# Designing a minibinder against a ketoreductase domain-containing protein

The target is a ketoreductase (KR) domain-containing protein.

Target sequence: MIPLTTIKAANAALSTRLPSPICVFLGGTTGIGYFTLQKLVASTVSPKVYYIGRTPANAEVVQKRLEEINPKGTYIFVQCDILVIKNINKACEEILQKEKEINILWLSAGMFRIGFPDTPDGLNFMAAISYFAHMKFVINLLPLLKASAANGHFARVIRILAGGLEWGMDPNDLEMSKSYFFTSRLHHVTSTTVALDYLAKENPEISFIHASAGSVKTEGQDMPGVFGFLVRTILWVAGRWILTPADESGERNLFNATSEIYPASKKAEEAIALLSGEGKGEGEDVAVGLDGIKGSGCYTIHANGTAKSGKKVLLEYRETGFGKKFWEHTLSVYKRIEEGYEQEAGTA

Starting minibinder: MTEEEKEEELFIKYLPLTEAIIKALSTAHKKDTGEPVSKEELQIYKDVEEKLKKDPDFVVKMPKSAIMIIAEYILDVMGENDDYN

This is the structural model for those sequences.
């Protein structure tokens, strides 16, 4: 685990290194995204932040808090129900009209629910919220990230889900038609890394991260009876491993979003020359990417803060070209949905 | 066999039980809020309830990965995460 002193030192340097970042935060109104956004705003001079959420009332609270922390920044709420792909396109178009570059695309929106109906686009709820919505933001905003990189500026995509828990997927059932509901969640964890790894190969100027969310200590509601005891037992056992104070979680995730130890692959040699060496502690040396190579551009950050090479199954996917095939499948799903919108408009 | 491979095999072994627990917790939440519960949902709820009554410590014997996923579900549902709601 990277020492908190190392994390705080790197974050304190942001006021000089990245004083005026342009950021898009999907999931910045609560939880880990909110704690991280507060730390980003506190650690920079004049940040510009688009924060995306569904609930305007929560946005008012967030707006006031961010302005309290740093009145020099600019904070723009974009209302978006991300279960509808058309809404994502509209939200991204608003940003594209206002910006020529972005430095950070932060993706932490979502929830773990069962029994929800398919989305209006006909997507499984967990597929939509965990994978398709987030990748649609990446697709739409990639030109702005590439523009930042072309100007020599910082450019990173960071997905907060379950980095390091990629257990594989059934290549013969990409839609998860034959699996248990929660294995569809595990599928989307693997899908996320496969997609980001492919995008990192296609966009070597941009840094791509899949980090584990971890869990933040929150107050829960009591539940009566035997299931209430079950809930308390689970949280008590899990609290030894996964619960982090909100302030520390914000610091650690800001480090993940902004640190130079996770460079784009195009900048790997430069980063190694500047940062690597004898006596470097954890968090001071260039991280290994998914392929086990320092600075290779796609990083999985585990719940303990460690960046490690991916499991054997992920390397096999690289060797067989599965990443490209899976990305083409992803694009075909969006194409099908968007053609559906055109048919509806054409028949009106 | 690496430690990661051993943990993965153990997690896969516990998938049906992990899913049953999450479904039972979903049903318990529905009953608490007054939402309707299907016959299938109720059967899973009763099966997990009976297992808990007979062996209340079975949960601490589950793999860490299964406990983490159940905890994530609890925190989302019980905390009423509104990034999407």

All structures and binding outcomes here are computed predictions, and none has been tested by experiment.

## Helix 1 and the target's aromatic patch

The first variant, E19W/V77S, leaves computed binding about level with the starting design, our initial reference. In binder helix 1, E19 lies against target Y180, F181 and F182 and hydrogen-bonds to the F181 backbone. Tryptophan gives up that bond and Y180, but keeps the phenylalanines and reaches target I114. In helix 4, S77 trades packing on target R113 for a hydrogen bond to the target's F112 backbone. Gains and losses may cancel, and neither substitution is kept.

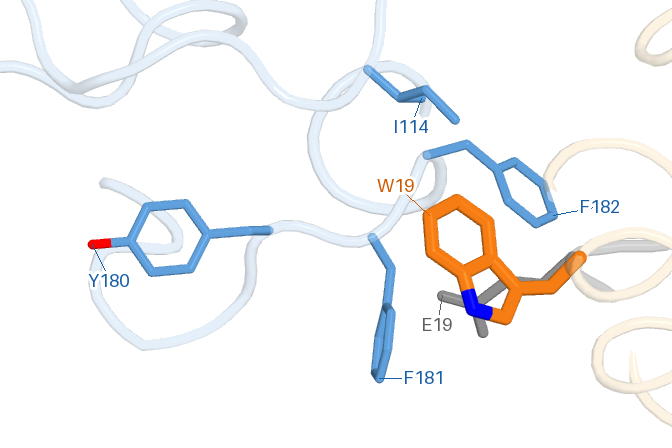
E19W beside target I114, Y180, F181 and F182, with the old side chain gray, the new one orange and target residues blue. Dashes in these pictures mark polar contacts in a single prediction; some don't hold up in repeat predictions, and the text doesn't count them.

T18A/E19K is predicted to diminish binding sharply. Binder T18 normally rests on target F182, next to E19. Alanine offers that ring less surface, and lysine cannot accept a hydrogen bond as glutamate can. The variant has no reliable placement on the target, so these explanations remain inferences.

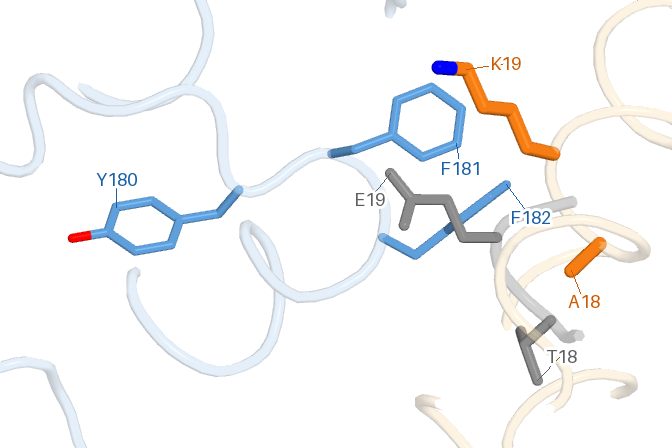
T18A and E19K with target Y180, F181 and F182.

With F11H/E19V, computed binding goes far down. Binder F11, earlier in helix 1, sits among target W167, F182 and L186, a greasy setting that probably suits the smaller, more polar histidine poorly. Valine also removes the hydrogen-bonding group at position 19. No dependable complex emerges, and the starting design remains the reference.

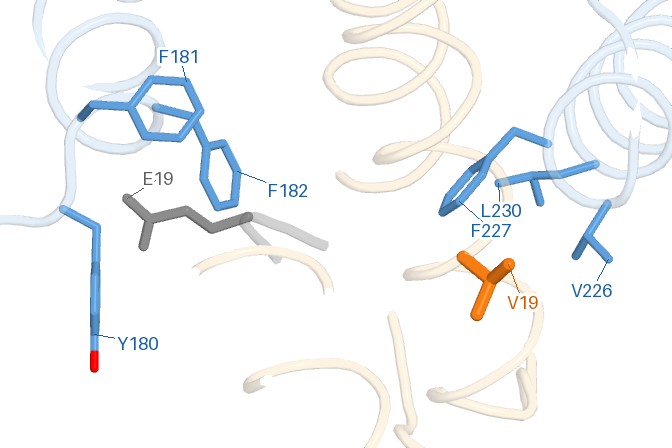
E19V, laid onto the earlier design's pose, with target Y180, F181 and F182 among the residues drawn.

## Helix 4 and its neighbours

T18S/V60L/M78F is predicted to boost binding and becomes the reference. S18 still touches target F182, so the threonine methyl seems dispensable. L60, in helix 3, only grazes target V237. At the end of helix 4, F78 meets target Q221 and M223, just as methionine did, perhaps offering a broader, stiffer surface. Elsewhere, binder A66 gains contact with target F182 and binder E19 bonds to that residue's backbone, while binder L25 and V59 leave target L230. No single substitution can take the credit.

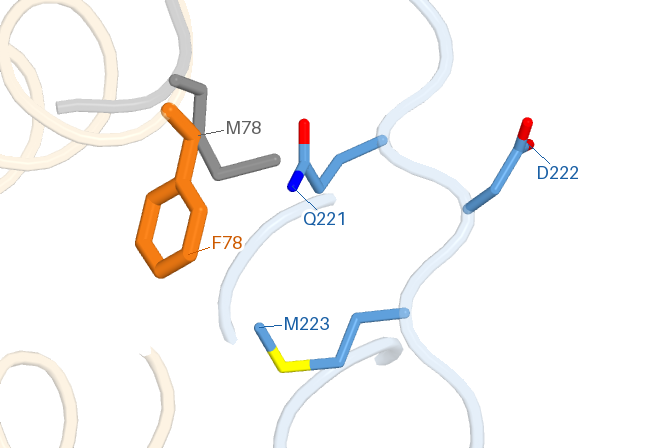
M78F with target Q221, D222 and M223.

Computed binding drops steeply for K64S/I69Y/N85Y. In helix 4, K64 lies along target W241, a contact the short serine does not sustain. Y69 keeps target F182 and L186 and adds a hydrogen bond to the F182 backbone, but loses target F112. At the binder's C terminus, N85 sits against target G53 and R54, whereas tyrosine merely brushes R54. Binder F11 and S18 also come off target F182, suggesting that the larger ring at position 69 may crowd helix 1.

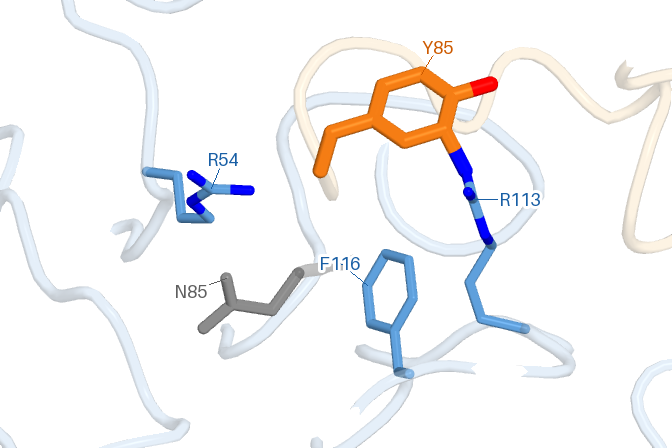
N85Y with target R54, R113 and F116, the old binder laid onto the new pose.

## The contact faces of helices 1 and 2

F11H/E19D/L52S is predicted to diminish binding greatly. Binder L52, in helix 2, covers the hydrophobic target residues V226, F227 and L230, which serine would probably leave poorly packed. Aspartate keeps the charge at position 19 but shortens its reach, and histidine again replaces the phenyl ring at 11. Without a trustworthy bound structure, their effects cannot be separated.

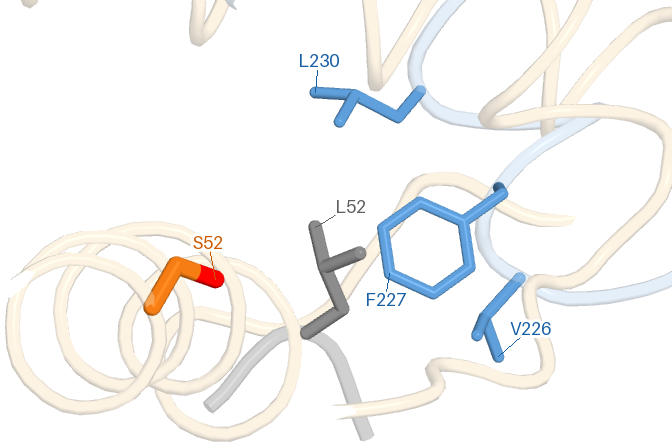
L52S, laid onto the earlier design's pose, with target V226, F227 and L230.

F11H/E19V is now tried on the reference carrying T18S/V60L/M78F, and computed binding again goes far down. Here binder E19 bonds to the backbone of both target F181 and F182, which a valine side chain cannot do, while binder F11 occupies the same hydrophobic site as before. The variant's position on the target is again unresolved, so the new background does not rescue this pair.

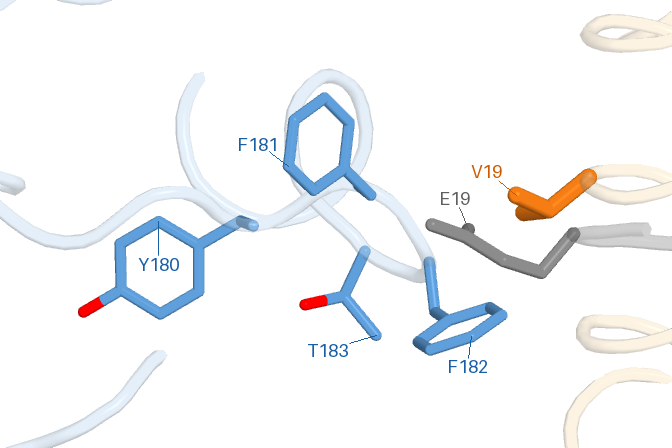
E19V with target Y180, F181, F182 and T183.

## Helix 4 along the target's loops

For A28E/L75Q, computed binding goes up, and both substitutions join the reference. E28, in helix 1, retains alanine's contact with target M223. In helix 4, L75 touches target T218 and L235; glutamine instead hydrogen-bonds to the backbone of target V216. An amide plausibly suits a loop with available backbone groups. However, binder I67 also gains target A238 and binder Y73 gains target F181, so the source of the improvement is uncertain.

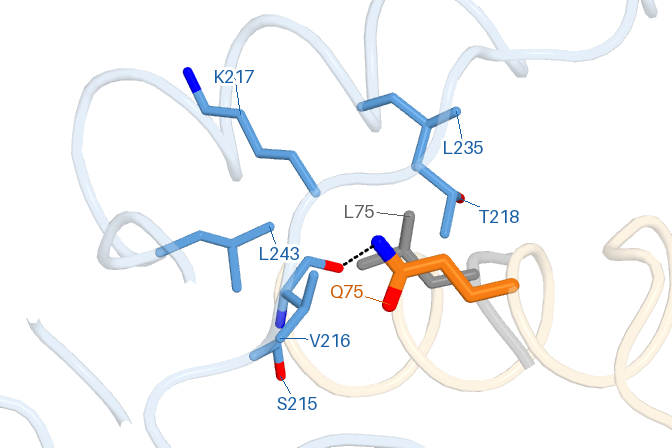
L75Q with target S215, V216, T218 and L235.

E72K/D76R is predicted to diminish binding severely. In the reference, binder E72 lies against target F112 and forms a salt bridge with target R185. Binder D76 touches target M111 and hydrogen-bonds to the F112 backbone and, through its own backbone, to target R113. Reversing both charges would put positive groups near these arginines. Repulsion is a reasonable guess, though the prediction settles on no credible binding mode.

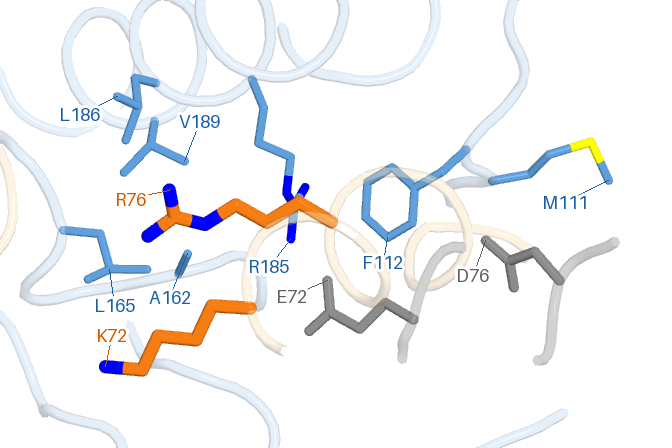
E72K and D76R, laid onto the earlier design's pose, with target M111, F112, R185 and L186.

S18A/D76E sends computed binding far down. The local contacts do not explain it: A18 still touches target F182, and E76 preserves aspartate's hydrogen bonds while adding packing on target F112. Further away, binder I22, I67 and I70 lose target I114, I234 and F182 respectively, although binder I12 and L15 gain contacts. The longer acid might nudge helix 4, or the hydroxyl at position 18 might matter.

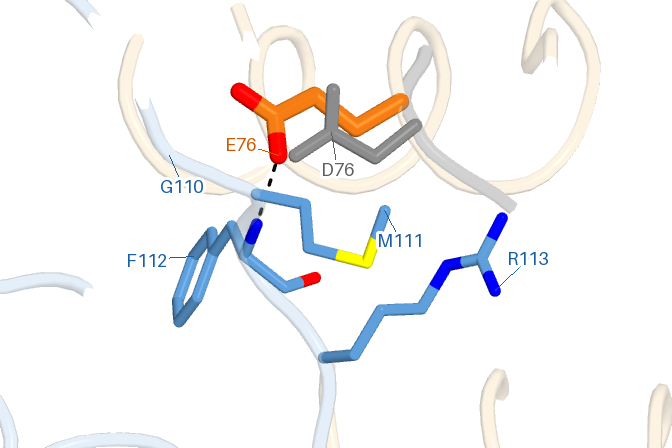
D76E with target G110, M111, F112 and R113.

Computed binding falls heavily with E72F/F78D. F72 finds target G214 and I242 but forfeits the salt bridge to target R185. D78 only skims target T218, E219 and Q221, where phenylalanine packed against Q221 and M223 and made a backbone hydrogen bond to Q221. Binder E19 also loses its bond to target F181. Losing either the charge pair or the nonpolar packing could be responsible, and the reference stands.

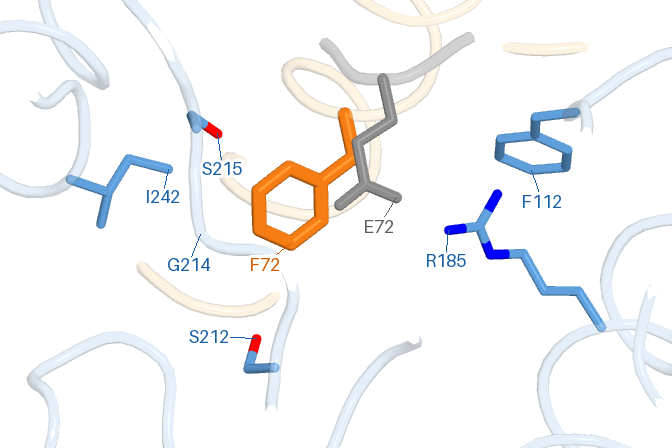
E72F with target F112, R185, G214 and I242.

## Helix 2 and the target's hydrophobic helix

S26N/L52I is predicted to boost binding, and the pair is carried forward. N26, in helix 1, touches target I114 as serine did. I52 keeps target V226, F227 and L230 and extends to F229, so its different branching may fit this helical surface better. Binder F11 and L15 pick up target T183 and Y180, respectively. Binder Q75 loses its bond to target V216, which suggests that bond is not essential. Either substitution could underlie the gain.

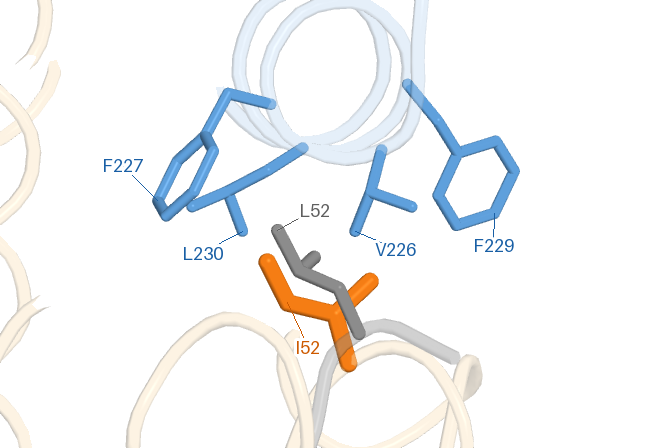
L52I with target V226, F227, F229 and L230.

## The C-terminal tail and the hydrophobic centre

With F11H/E49L/N85Y, computed binding goes down a long way. H11 holds target W167 and F182 but loses T183 and L186. In helix 2, L49 touches target V226 and F227, as glutamate did. In this reference, binder N85 nestles against target G53, R54 and I82 and hydrogen-bonds to the backbone of C80 and I82; tyrosine makes no lasting contact. The whole binder also shifts. Positions 11 and 85 look the likelier causes, since both shed contacts.

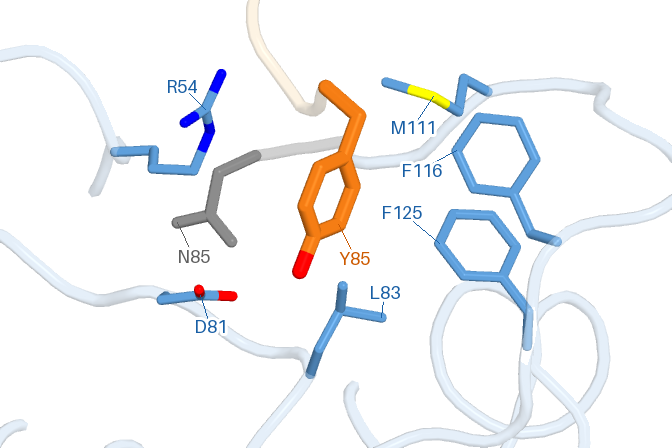
N85Y with target R54, D81, L83 and M111, the old binder laid onto the new pose.

I69L/D82L is predicted to diminish binding strongly. Binder I69 spans target F112, F182, R185 and L186, whereas leucine keeps only F182 and L186. Tyrosine also lost F112 here, so isoleucine's shape may be what bridges these surfaces. In the tail, D82 hardly reaches target M111, while L82 settles against target S108 and G110, and binder N81 gains a backbone hydrogen bond to target I32. The tail seems to rearrange, and its new contacts do not prevent the predicted loss.

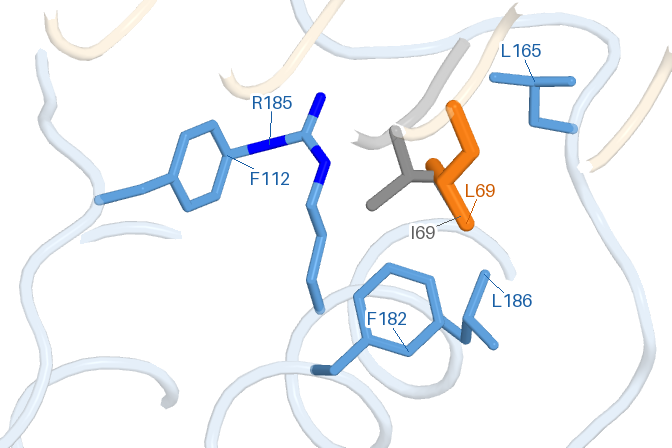
I69L with target F112, L165, F182, R185 and L186.

## The whole interface

The best design carries T18S/S26N/A28E/L52I/V60L/L75Q/M78F. Its computed binding is far above that of the start, and its interface is confidently predicted.

Final sequence: MTEEEKEEELFIKYLPLSEAIIKALNTEHKKDTGEPVSKEELQIYKDVEEKIKKDPDFVLKMPKSAIMIIAEYIQDVFGENDDYN

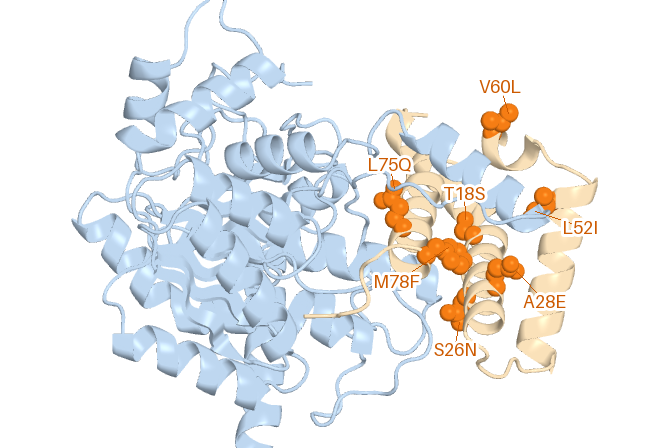
The final complex, with the target pale blue, the binder pale orange and side chains that differ from the start as orange spheres.

## What the predictions favor

Every variant changes several residues together, so preferences at single positions are inferences. Above all, the predictions favor well-fitted hydrophobic cover. Binder F11, L15, I22, I69 and I70 gather around target F182, with F11 extending to target W167 and I69 to target F112. Binder Y45, V48, I52, V59, I67 and I74 line the target helix from V226 to A238. Isoleucine suits binder position 52, and a large nonpolar side chain at 78 suits target M223.

They also favor precisely placed polar groups: binder E72 opposite target R185, binder D76 at the target's F112 backbone, and binder N85 at the backbone of target C80 and I82. Beside it, binder Y84 combines packing with hydrogen bonds to target R54 and D81. Serine or threonine serves at binder position 18. Glutamate at 19 bonds to the target backbone, though tryptophan is tolerated alongside V77S.

The choices to avoid are those found only in variants with much lower computed binding, notably histidine at 11; alanine at 18; lysine, valine or aspartate at 19; serine at 52; tyrosine or leucine at 69; loss of the acid at 72; arginine or glutamate at 76; aspartate at 78; and tyrosine at 85. Some of these are conservative changes, so this target appears to want the appropriate length and branching as well as the appropriate charge and polarity.